# Side-chain changes in a minibinder against an HPF/RaiA family protein

A binder to a helical protein surface has to cover exposed hydrophobic side chains while accommodating the charged and polar groups among them, which are costly to remove from water. Here that problem is posed by an HPF/RaiA family ribosome-associated protein from unclassified Desulfobulbaceae, of which the sequence below may be one domain.

Target: MSTDIKWGSSSFNGRSKHIISQQMQIFLLRYRAFIMRVRVRFSDVNGPKGGLDKRCMVIAKLRSTGGEITIQSKGIDYLEVFQSSFERLIRSLQRETTKQRQKPIRINRRGQS

Starting 70-residue minibinder: QISERWRKMFDQIFGEDYLEALLELMRERGFSKERIDSVEKNYREALRKYRENPDEIEELLEIILDVLNQ

Predicted complex (target, then binder):
């Protein structure tokens, strides 16, 4: 599993980057065998101030299905939008991996024959 | 820094399945059996403390991060 974070703003300090990177590794540990890569993109949605001007987009490419999960969150704080995005990502990963592990016996029993 | 949303998410994530993933990573990285057994024991104790008092999450996180930062 590879990971890539684009911070998008000079307002991130080294401590915030470290905290986010550690939290990402903690949350993805259980899913690292199922993910090919995770990309995280932060942006400031045009600082018109005021409310929800921070954004986090997370794109996870899955190994087994070749599909992608894309999550976006907006809010007033980068750590909060990251955490909200990863909460939603983890729920999606739980759903995908449960489906994979169940491995429904395709109606094609055996053999199909 | 841990919000209520984050705490509820930790309750959902941290458990026996997570512990197994952590121990498997340790085996892949060649940790000694002694260290793996110690982490398993300390994780279970820290998780129990966290479940009894949600403010006690830091010990559990330190155990996990110590492994991840090897």
């Amino acid at each position: 599993m590879s990971t890539d974070i684009k911070w998008g703003s000079s307002s991130f300090n080294g401590r915030s980057k470290h905290i986010i990177s550690q939290q990402m590794q903690i949350f993805l540990l259980r899913y690292r065998a199922f993910i090919m890569r995770v990309r995280v993109r932060f942006s400031d949605v045009n600082g018109p101030k005021g409310g929800l001007d921070k954004r986090c987009m997370v794109i996870a490419k899955l190994r087994s299905t070749g599909g992608e999960i894309t999550i976006q969150s907006k809010g007033i704080d980068y750590l909060e939008v990251f955490q909200s995005s990863f909460e939603r990502l983890i729920r999606s990963l739980q759903r995908e991996t449960t489906k994979q592990r169940q491995k429904p016996i395709r109606i094609n029993r055996r053999g199909q024959s | 820094q841990i919000s209520e949303r984050w705490r509820k998410m930790f309750d959902q994530i941290f458990g026996e399945d997570y512990l197994e993933a952590l121990l498997e990573l340790m085996r892949e990285r060649g940790f000694s059996k002694e260290r793996i057994d110690s982490v398993e024991k300390n994780y279970r104790e820290a998780l129990r403390k966290y479940r009894e008092n949600p403010d006690e999450i830091e010990e559990l996180l330190e155990i996990i991060l110590d492994v991840l930062n090897q």

In the starting model, binder helix 1 lies against target F27, Q83, E87 and I90, while helices 2 and 4 meet the target stretch from Q22 to R32. All structures and outcomes come from computational prediction, and real binding may differ. Each variant is built on the best design so far and compared with it, and its swaps, always in the binder, are carried forward only if it scores better.

## 1. F10I and A21K

F10 in helix 1 rests against target F27, and A21 in helix 2 grazes target L29 and R30. The variant is predicted to bind more weakly. I10 makes no consistent contact, and K21 lies along target R30. Losing the aromatic contact and placing lysine beside arginine could both contribute.

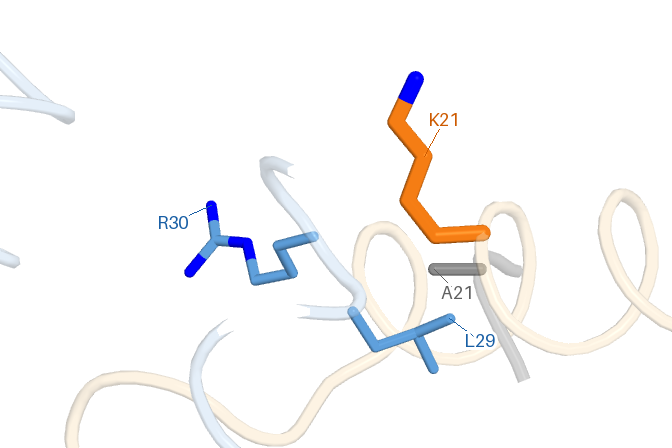
A21K beside target L29 and R30, with the old side chain gray, the new one orange and target residues blue. These views use one predicted model apiece and draw its polar contacts as dashes; the description keeps to bonds found in a majority of the models.

## 2. E28Q and I64M

E28 in helix 2 forms a salt bridge with target R32, while I64 in helix 4 brushes target I26. Together the swaps are predicted to impair binding severely. Q28 has no lasting partner, M64 remains peripheral, and binder M9 loses target I90. The missing salt bridge is the likeliest cause, although it is not tested alone.

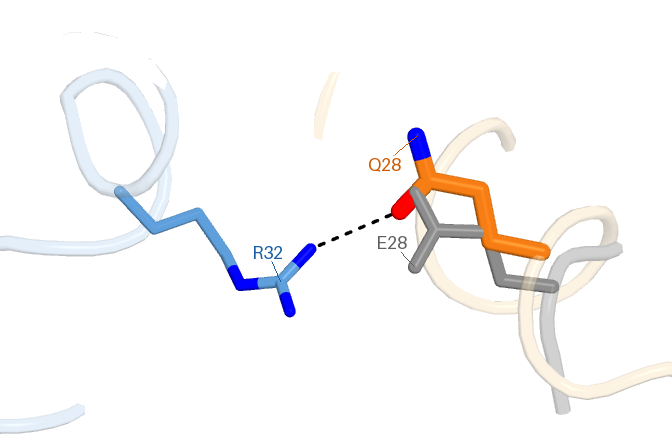
E28Q with target R32.

## 3. A21R, E28Q and N69D

A21 is just within reach of target L29 and R30, E28 pairs with target R32, and N69 in helix 4 skims target Q22. This variant is a far poorer predicted binder. Its placement on the target is too uncertain for contacts to be read, though adding a cation and removing an anion near target arginines is plausibly unfavorable.

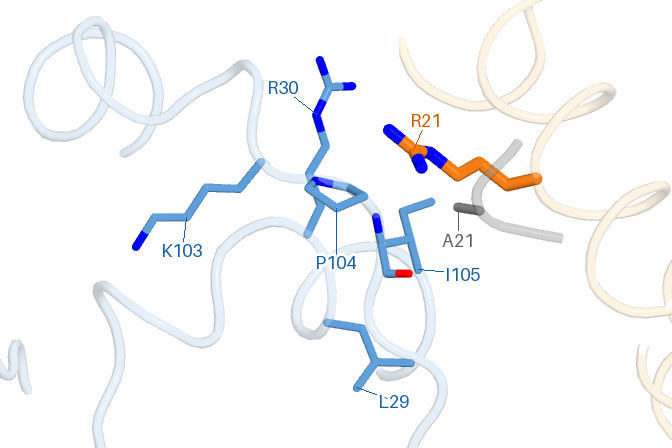
A21R with target L29, R30, K103, P104 and I105.

## 4. K8R, A21V and L25Y

K8 in helix 1 has no regular partner, A21 only grazes target L29 and R30, and L25 in helix 2 sits against target L29. The combination is predicted to bind more tightly and becomes the best design so far.

R8 forms a salt bridge with target E87, V21 covers target L29 and R30, and Y25 spans target L29 and R32, while binder L22 loses L29. The new ion pair and fuller coverage of the leucine and arginine stems may all help.

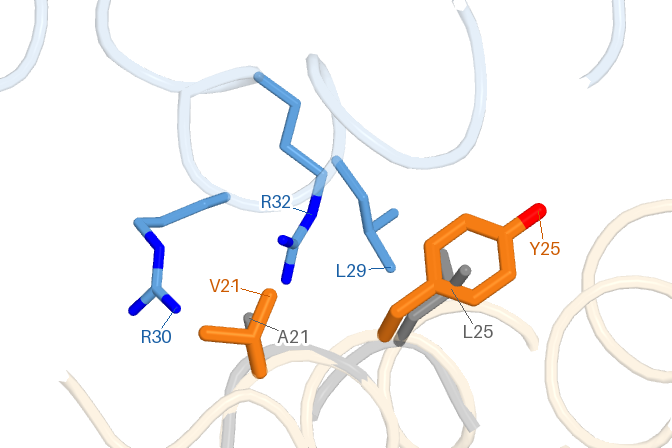
A21V and L25Y with target L29, R30 and R32.

## 5. L65P

L65 in helix 4 contacts target Q22 and I26. With proline there, the design is inferior by the score. P65 keeps both partners, but contact with target I26 shifts from binder L68 to I64. Proline lacks a backbone NH and may distort the helix.

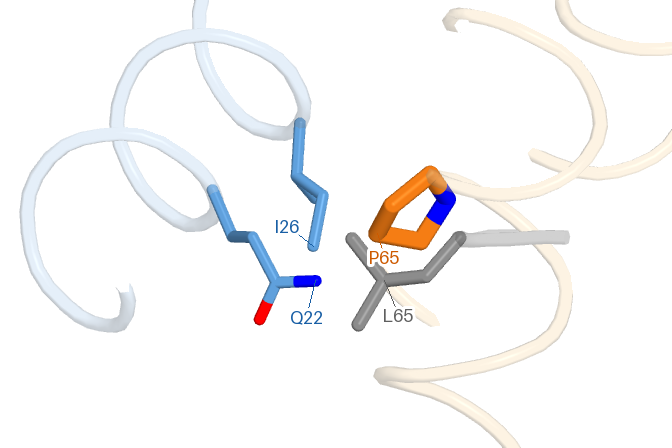
L65P with target Q22 and I26.

## 6. Y25K

Binder Y25 lies across target L29 and R32. Replacing it with lysine is predicted to make binding much worse. K25 scarcely reaches L29, and binder V21 loses target R30, although binder L22 regains L29. The position appears to need an uncharged, bulky side chain, and lysine may also be repelled by R32.

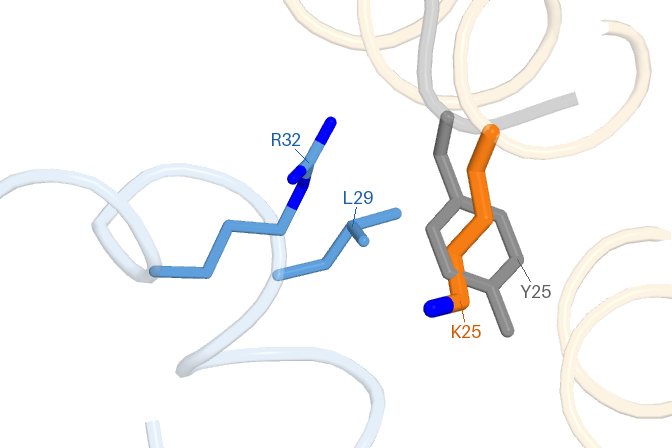
Y25K with target L29 and R32.

## 7. R8K, M9F and Y18F

R8 pairs with target E87, and M9 nestles among target F27, Q83, F86 and E87. Y18 in helix 2 contacts target I26 and L29 and hydrogen-bonds to the I26 backbone. The variant is predicted to bind worse.

Both K8 and binder R5 lack the bridge to E87, F9 only brushes target I90, and F18 keeps its nonpolar contacts without the hydrogen bond. A rigid ring may fit poorly at position 9, but the losses cannot be separated.

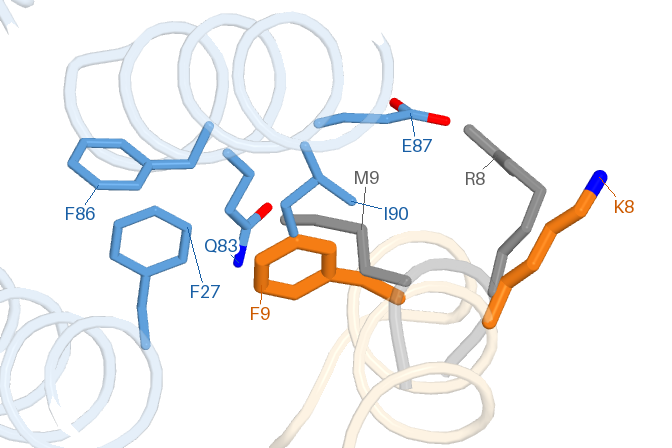
M9F and R8K with target F27, Q83, F86, E87 and I90.

## 8. I13F and E16P

I13 in helix 1 touches target F27 and hydrogen-bonds through backbone to target R30, while E16 in helix 2 has no stable contact. Predicted binding is essentially unchanged. F13 keeps the hydrogen bond and reaches target I90, R91 and Q94, binder F14 takes over F27, and P16 stays unengaged. The rearrangement looks like an even trade.

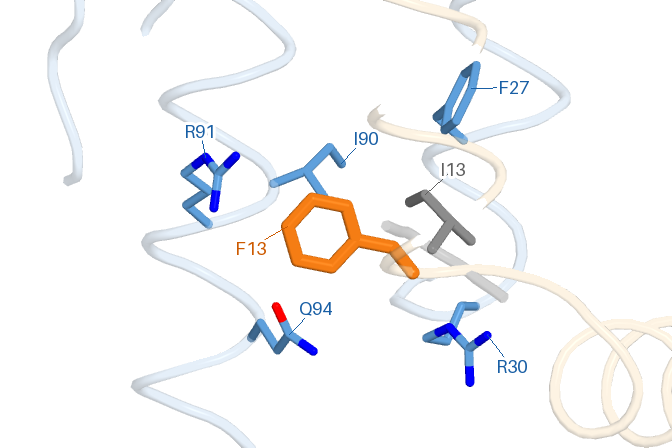
I13F with target F27, R30, I90, R91 and Q94.

## 9. S3V

S3, in the binder's N-terminal loop, makes glancing contact with target Q83. The variant scores about the same. V3 has no persistent partner, suggesting that this position contributes little.

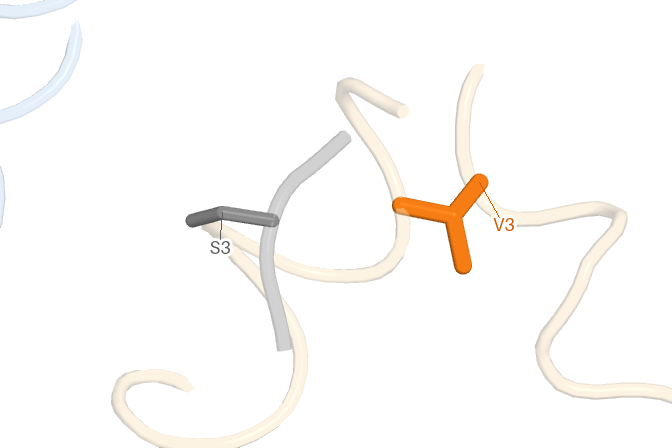
S3V, with the old binder overlaid on the new pose and no target residue near enough to draw.

## 10. V21Q

V21 covers target L29 and R30. Glutamine in its place is predicted to impair binding. Q21 keeps R30 and gains hydrogen bonds to target R32, while binder D17 pairs with R30 and binder L22 meets L29. These additions apparently fail to compensate for removing a compact hydrophobic group from L29.

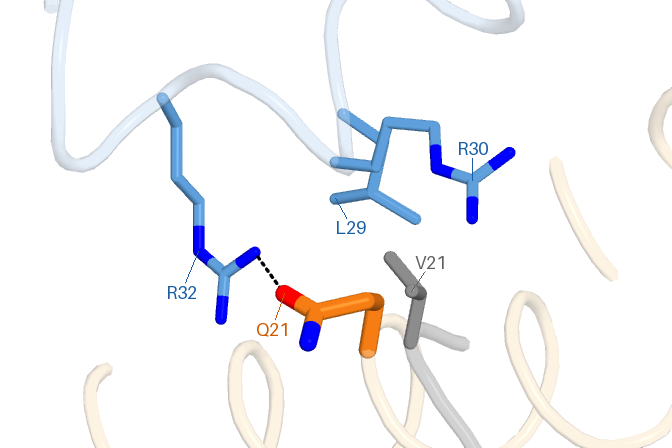
V21Q with target L29, R30 and R32.

## 11. M9L

M9 contacts target F27, Q83, F86 and E87. The leucine variant is predicted to bind about equally well. L9 retains F27 and E87, and gains elsewhere include binder W6 against target F82 and binder I64 against target I26. Another aliphatic side chain seems acceptable here.

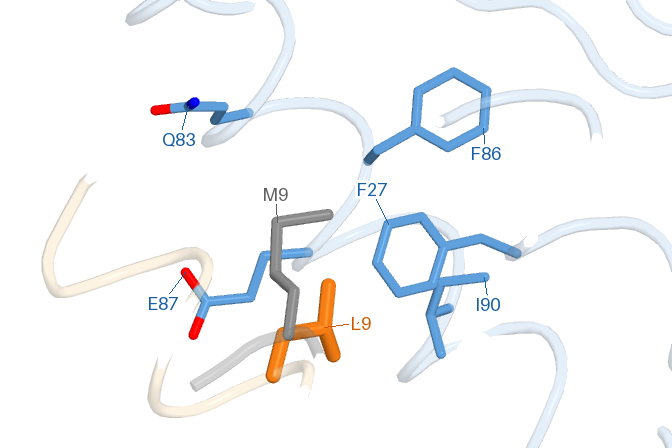
M9L with target F27, Q83, F86, E87 and I90.

## 12. R5L, E16L and Y18F

R5 in helix 1 lies along target Q83 and S84 and pairs with target E87. E16 is unengaged, and Y18 contacts target I26 and L29, with a hydrogen bond to the I26 backbone. The result is a poorer predicted binder.

L5 touches target L79 and Q83, L16 finds no partner, and F18 keeps only nonpolar contacts. Losing the salt bridge, the hydrogen bond or both probably explains the decline.

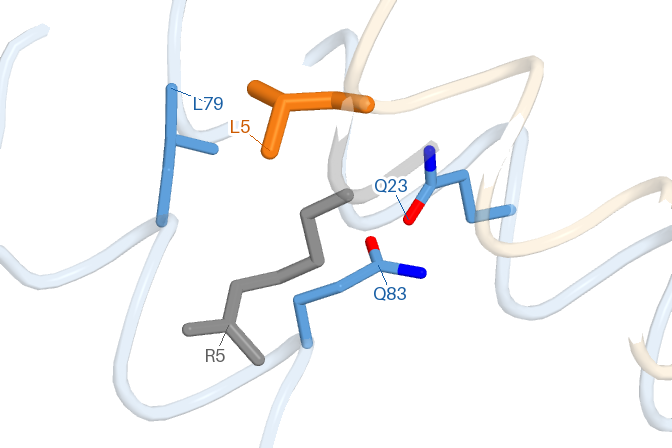
R5L with target Q23, L79 and Q83, the old binder overlaid on the new pose.

## 13. E24R and E28K

In helix 2, E24 sits at the fringe of target R32, and E28 forms a salt bridge with it. Reversing both charges is predicted to weaken binding. Neither new side chain holds a target contact, consistent with a preference for negative charge near R32.

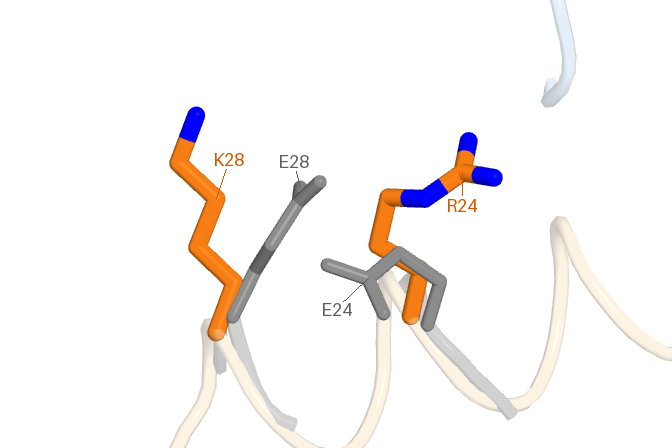
E28K and E24R, with the old binder overlaid on the new pose and no target residue near enough to draw.

## 14. F10Y

In the best design so far, F10 touches target F27 only lightly. The tyrosine variant is superior by the score and is carried forward. Y10 rests against target F27 and Q23 and hydrogen-bonds to Q23, while binder R5 gains a backbone hydrogen bond with target Q83. A ring with a polar tip likely suits this boundary between aromatic and amide side chains.

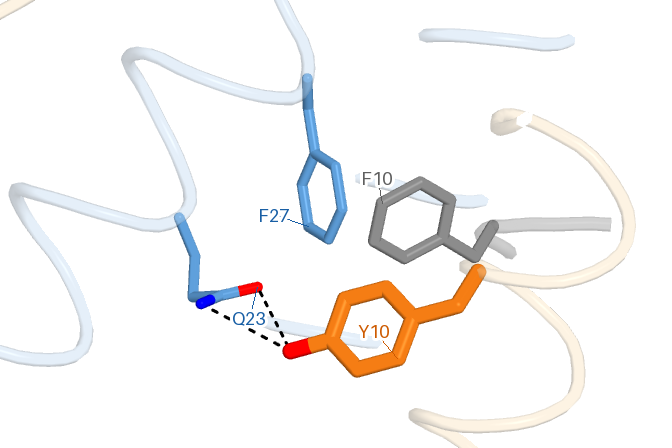
F10Y with target Q23 and F27.

## 15. E24W

E24 makes only marginal contact with target R32. With tryptophan, the design is predicted to bind far more weakly. W24 has no consistent partner, and binder L68 loses target I26. Lost negative charge may contribute, but the contacts do not explain so large an effect.

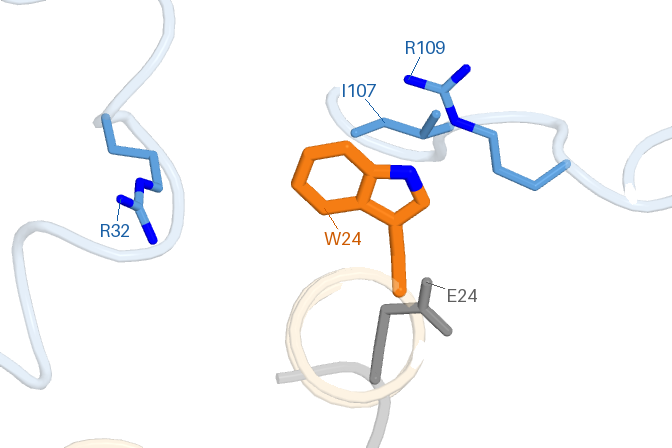
E24W with target R32, I107 and R109.

## 16. Q12D and N69Q

Q12 in helix 1 brushes target Q94, and N69 skims target Q25. The swaps leave predicted binding about level. D12 has no regular contact and Q69 grazes target Q22 and Q25, so these polar side chains seem to add little in either form.

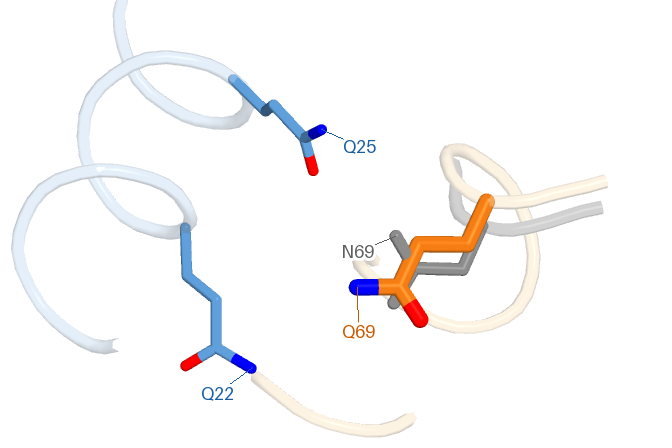
N69Q with target Q22 and Q25.

## 17. W6N and Q12M

W6 in helix 1 lies against target Q23 and Q83, while Q12 just reaches target Q94. This pair is predicted to improve binding, and both swaps are kept.

M12 covers target I90, R91 and Q94, with a backbone hydrogen bond to Q94, and binder M9 gains I90. N6 only grazes the two glutamines, and binder Y10 loses target Q23, so its hydrogen bond is apparently dispensable. Better burial of I90 is a plausible reason, though removing the bulky tryptophan may also help helix 1 settle.

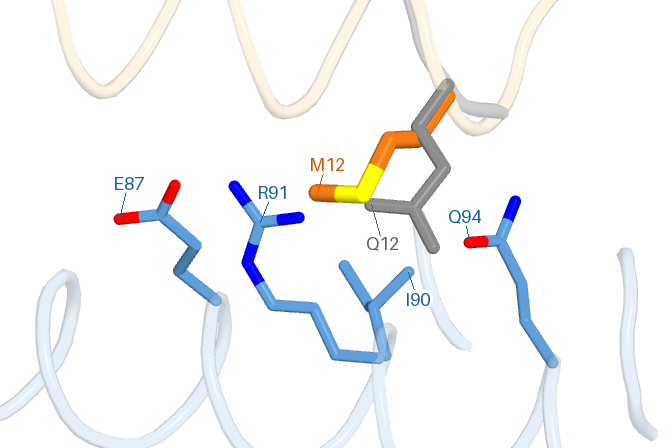
Q12M with target E87, I90, R91 and Q94, the old binder overlaid on the new pose.

## 18. D17E and Y18E

D17 in helix 2 pairs with target R30. Y18 contacts target I26, L29 and R30 and hydrogen-bonds to the I26 backbone. The variant is predicted to bind much worse. Both glutamates form salt bridges with R30, but the ring's contacts and hydrogen bond are gone. An extra ion pair probably cannot replace them.

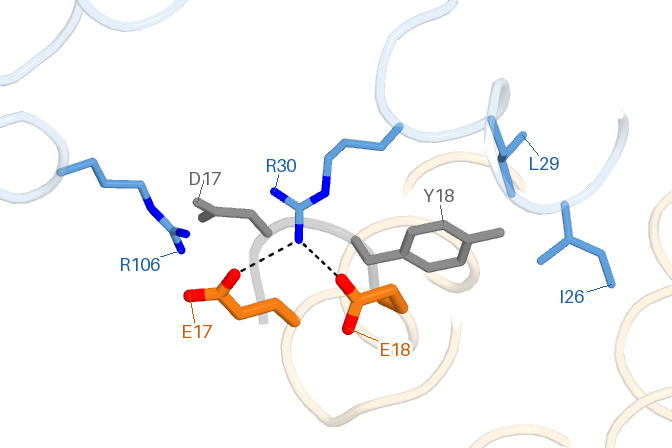
Y18E and D17E with target I26, L29, R30 and R106.

## 19. F14Y and E24D

F14, in the loop after helix 1, rests on target I26, and E24 grazes target R32. By the score, this variant is markedly inferior. Y14 and D24 keep the same partners, but contacts elsewhere shift: binder M9 loses target I90 and binder Y10 loses target F27. A buried hydroxyl at position 14 could be costly, although the contacts give no clear explanation.

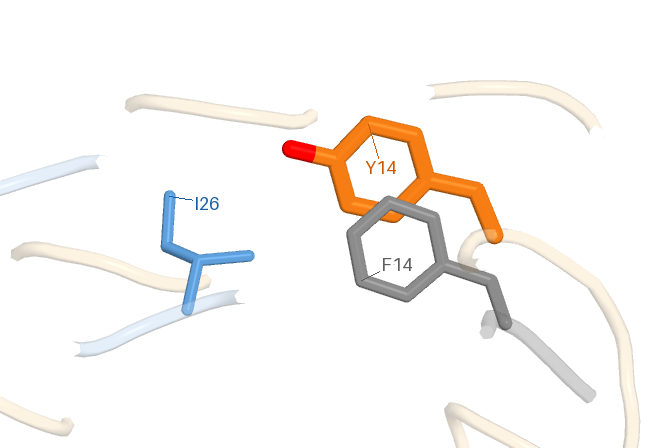
F14Y with target I26.

## What the predictions favor

The best design overall is variant 17, which carries W6N, K8R, F10Y, Q12M, A21V and L25Y. It has a confidently modelled interface and is predicted to bind far better than the starting design.

Final binder: QISERNRRMYDMIFGEDYLEVLLEYMRERGFSKERIDSVEKNYREALRKYRENPDEIEELLEIILDVLNQ

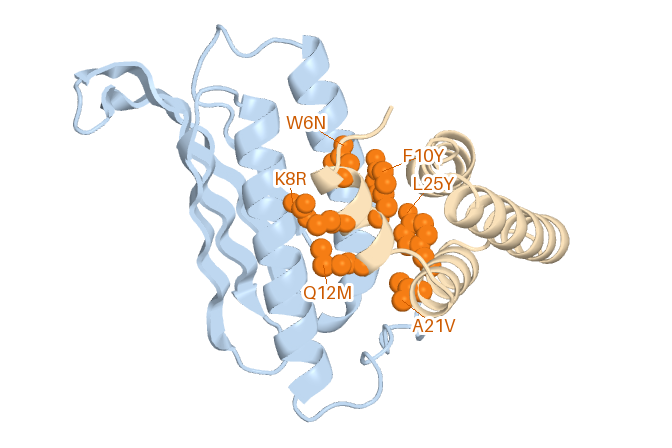
The final complex, with the target pale blue, the binder pale orange and side chains that differ from the start as orange spheres.

The predictions favor hydrophobic coverage of two target patches. Around target F27 and I90, the binder does well with methionine or leucine at 9, tyrosine at 10 and a hydrophobic residue at 13, plus methionine at 12, introduced alongside a smaller residue at 6. Target I26 and L29 are covered by binder F14, Y18, V21, L22, Y25, L65 and L68. Single swaps support compact, nonpolar valine at 21 and uncharged bulk at 25. Every variant lacking the Y18 hydroxyl scores lower, though each also has other swaps.

Complementary charges border these patches: binder R5 and R8 face target E87, binder D17 faces target R30, and binder E28 faces target R32. Glutamate is also favored at 24, where every replacement comes with a lower score despite the slight contact. The predictions argue against positive charge near target R30 and R32, proline at 65, and giving up hydrophobic coverage for extra hydrogen bonds or salt bridges.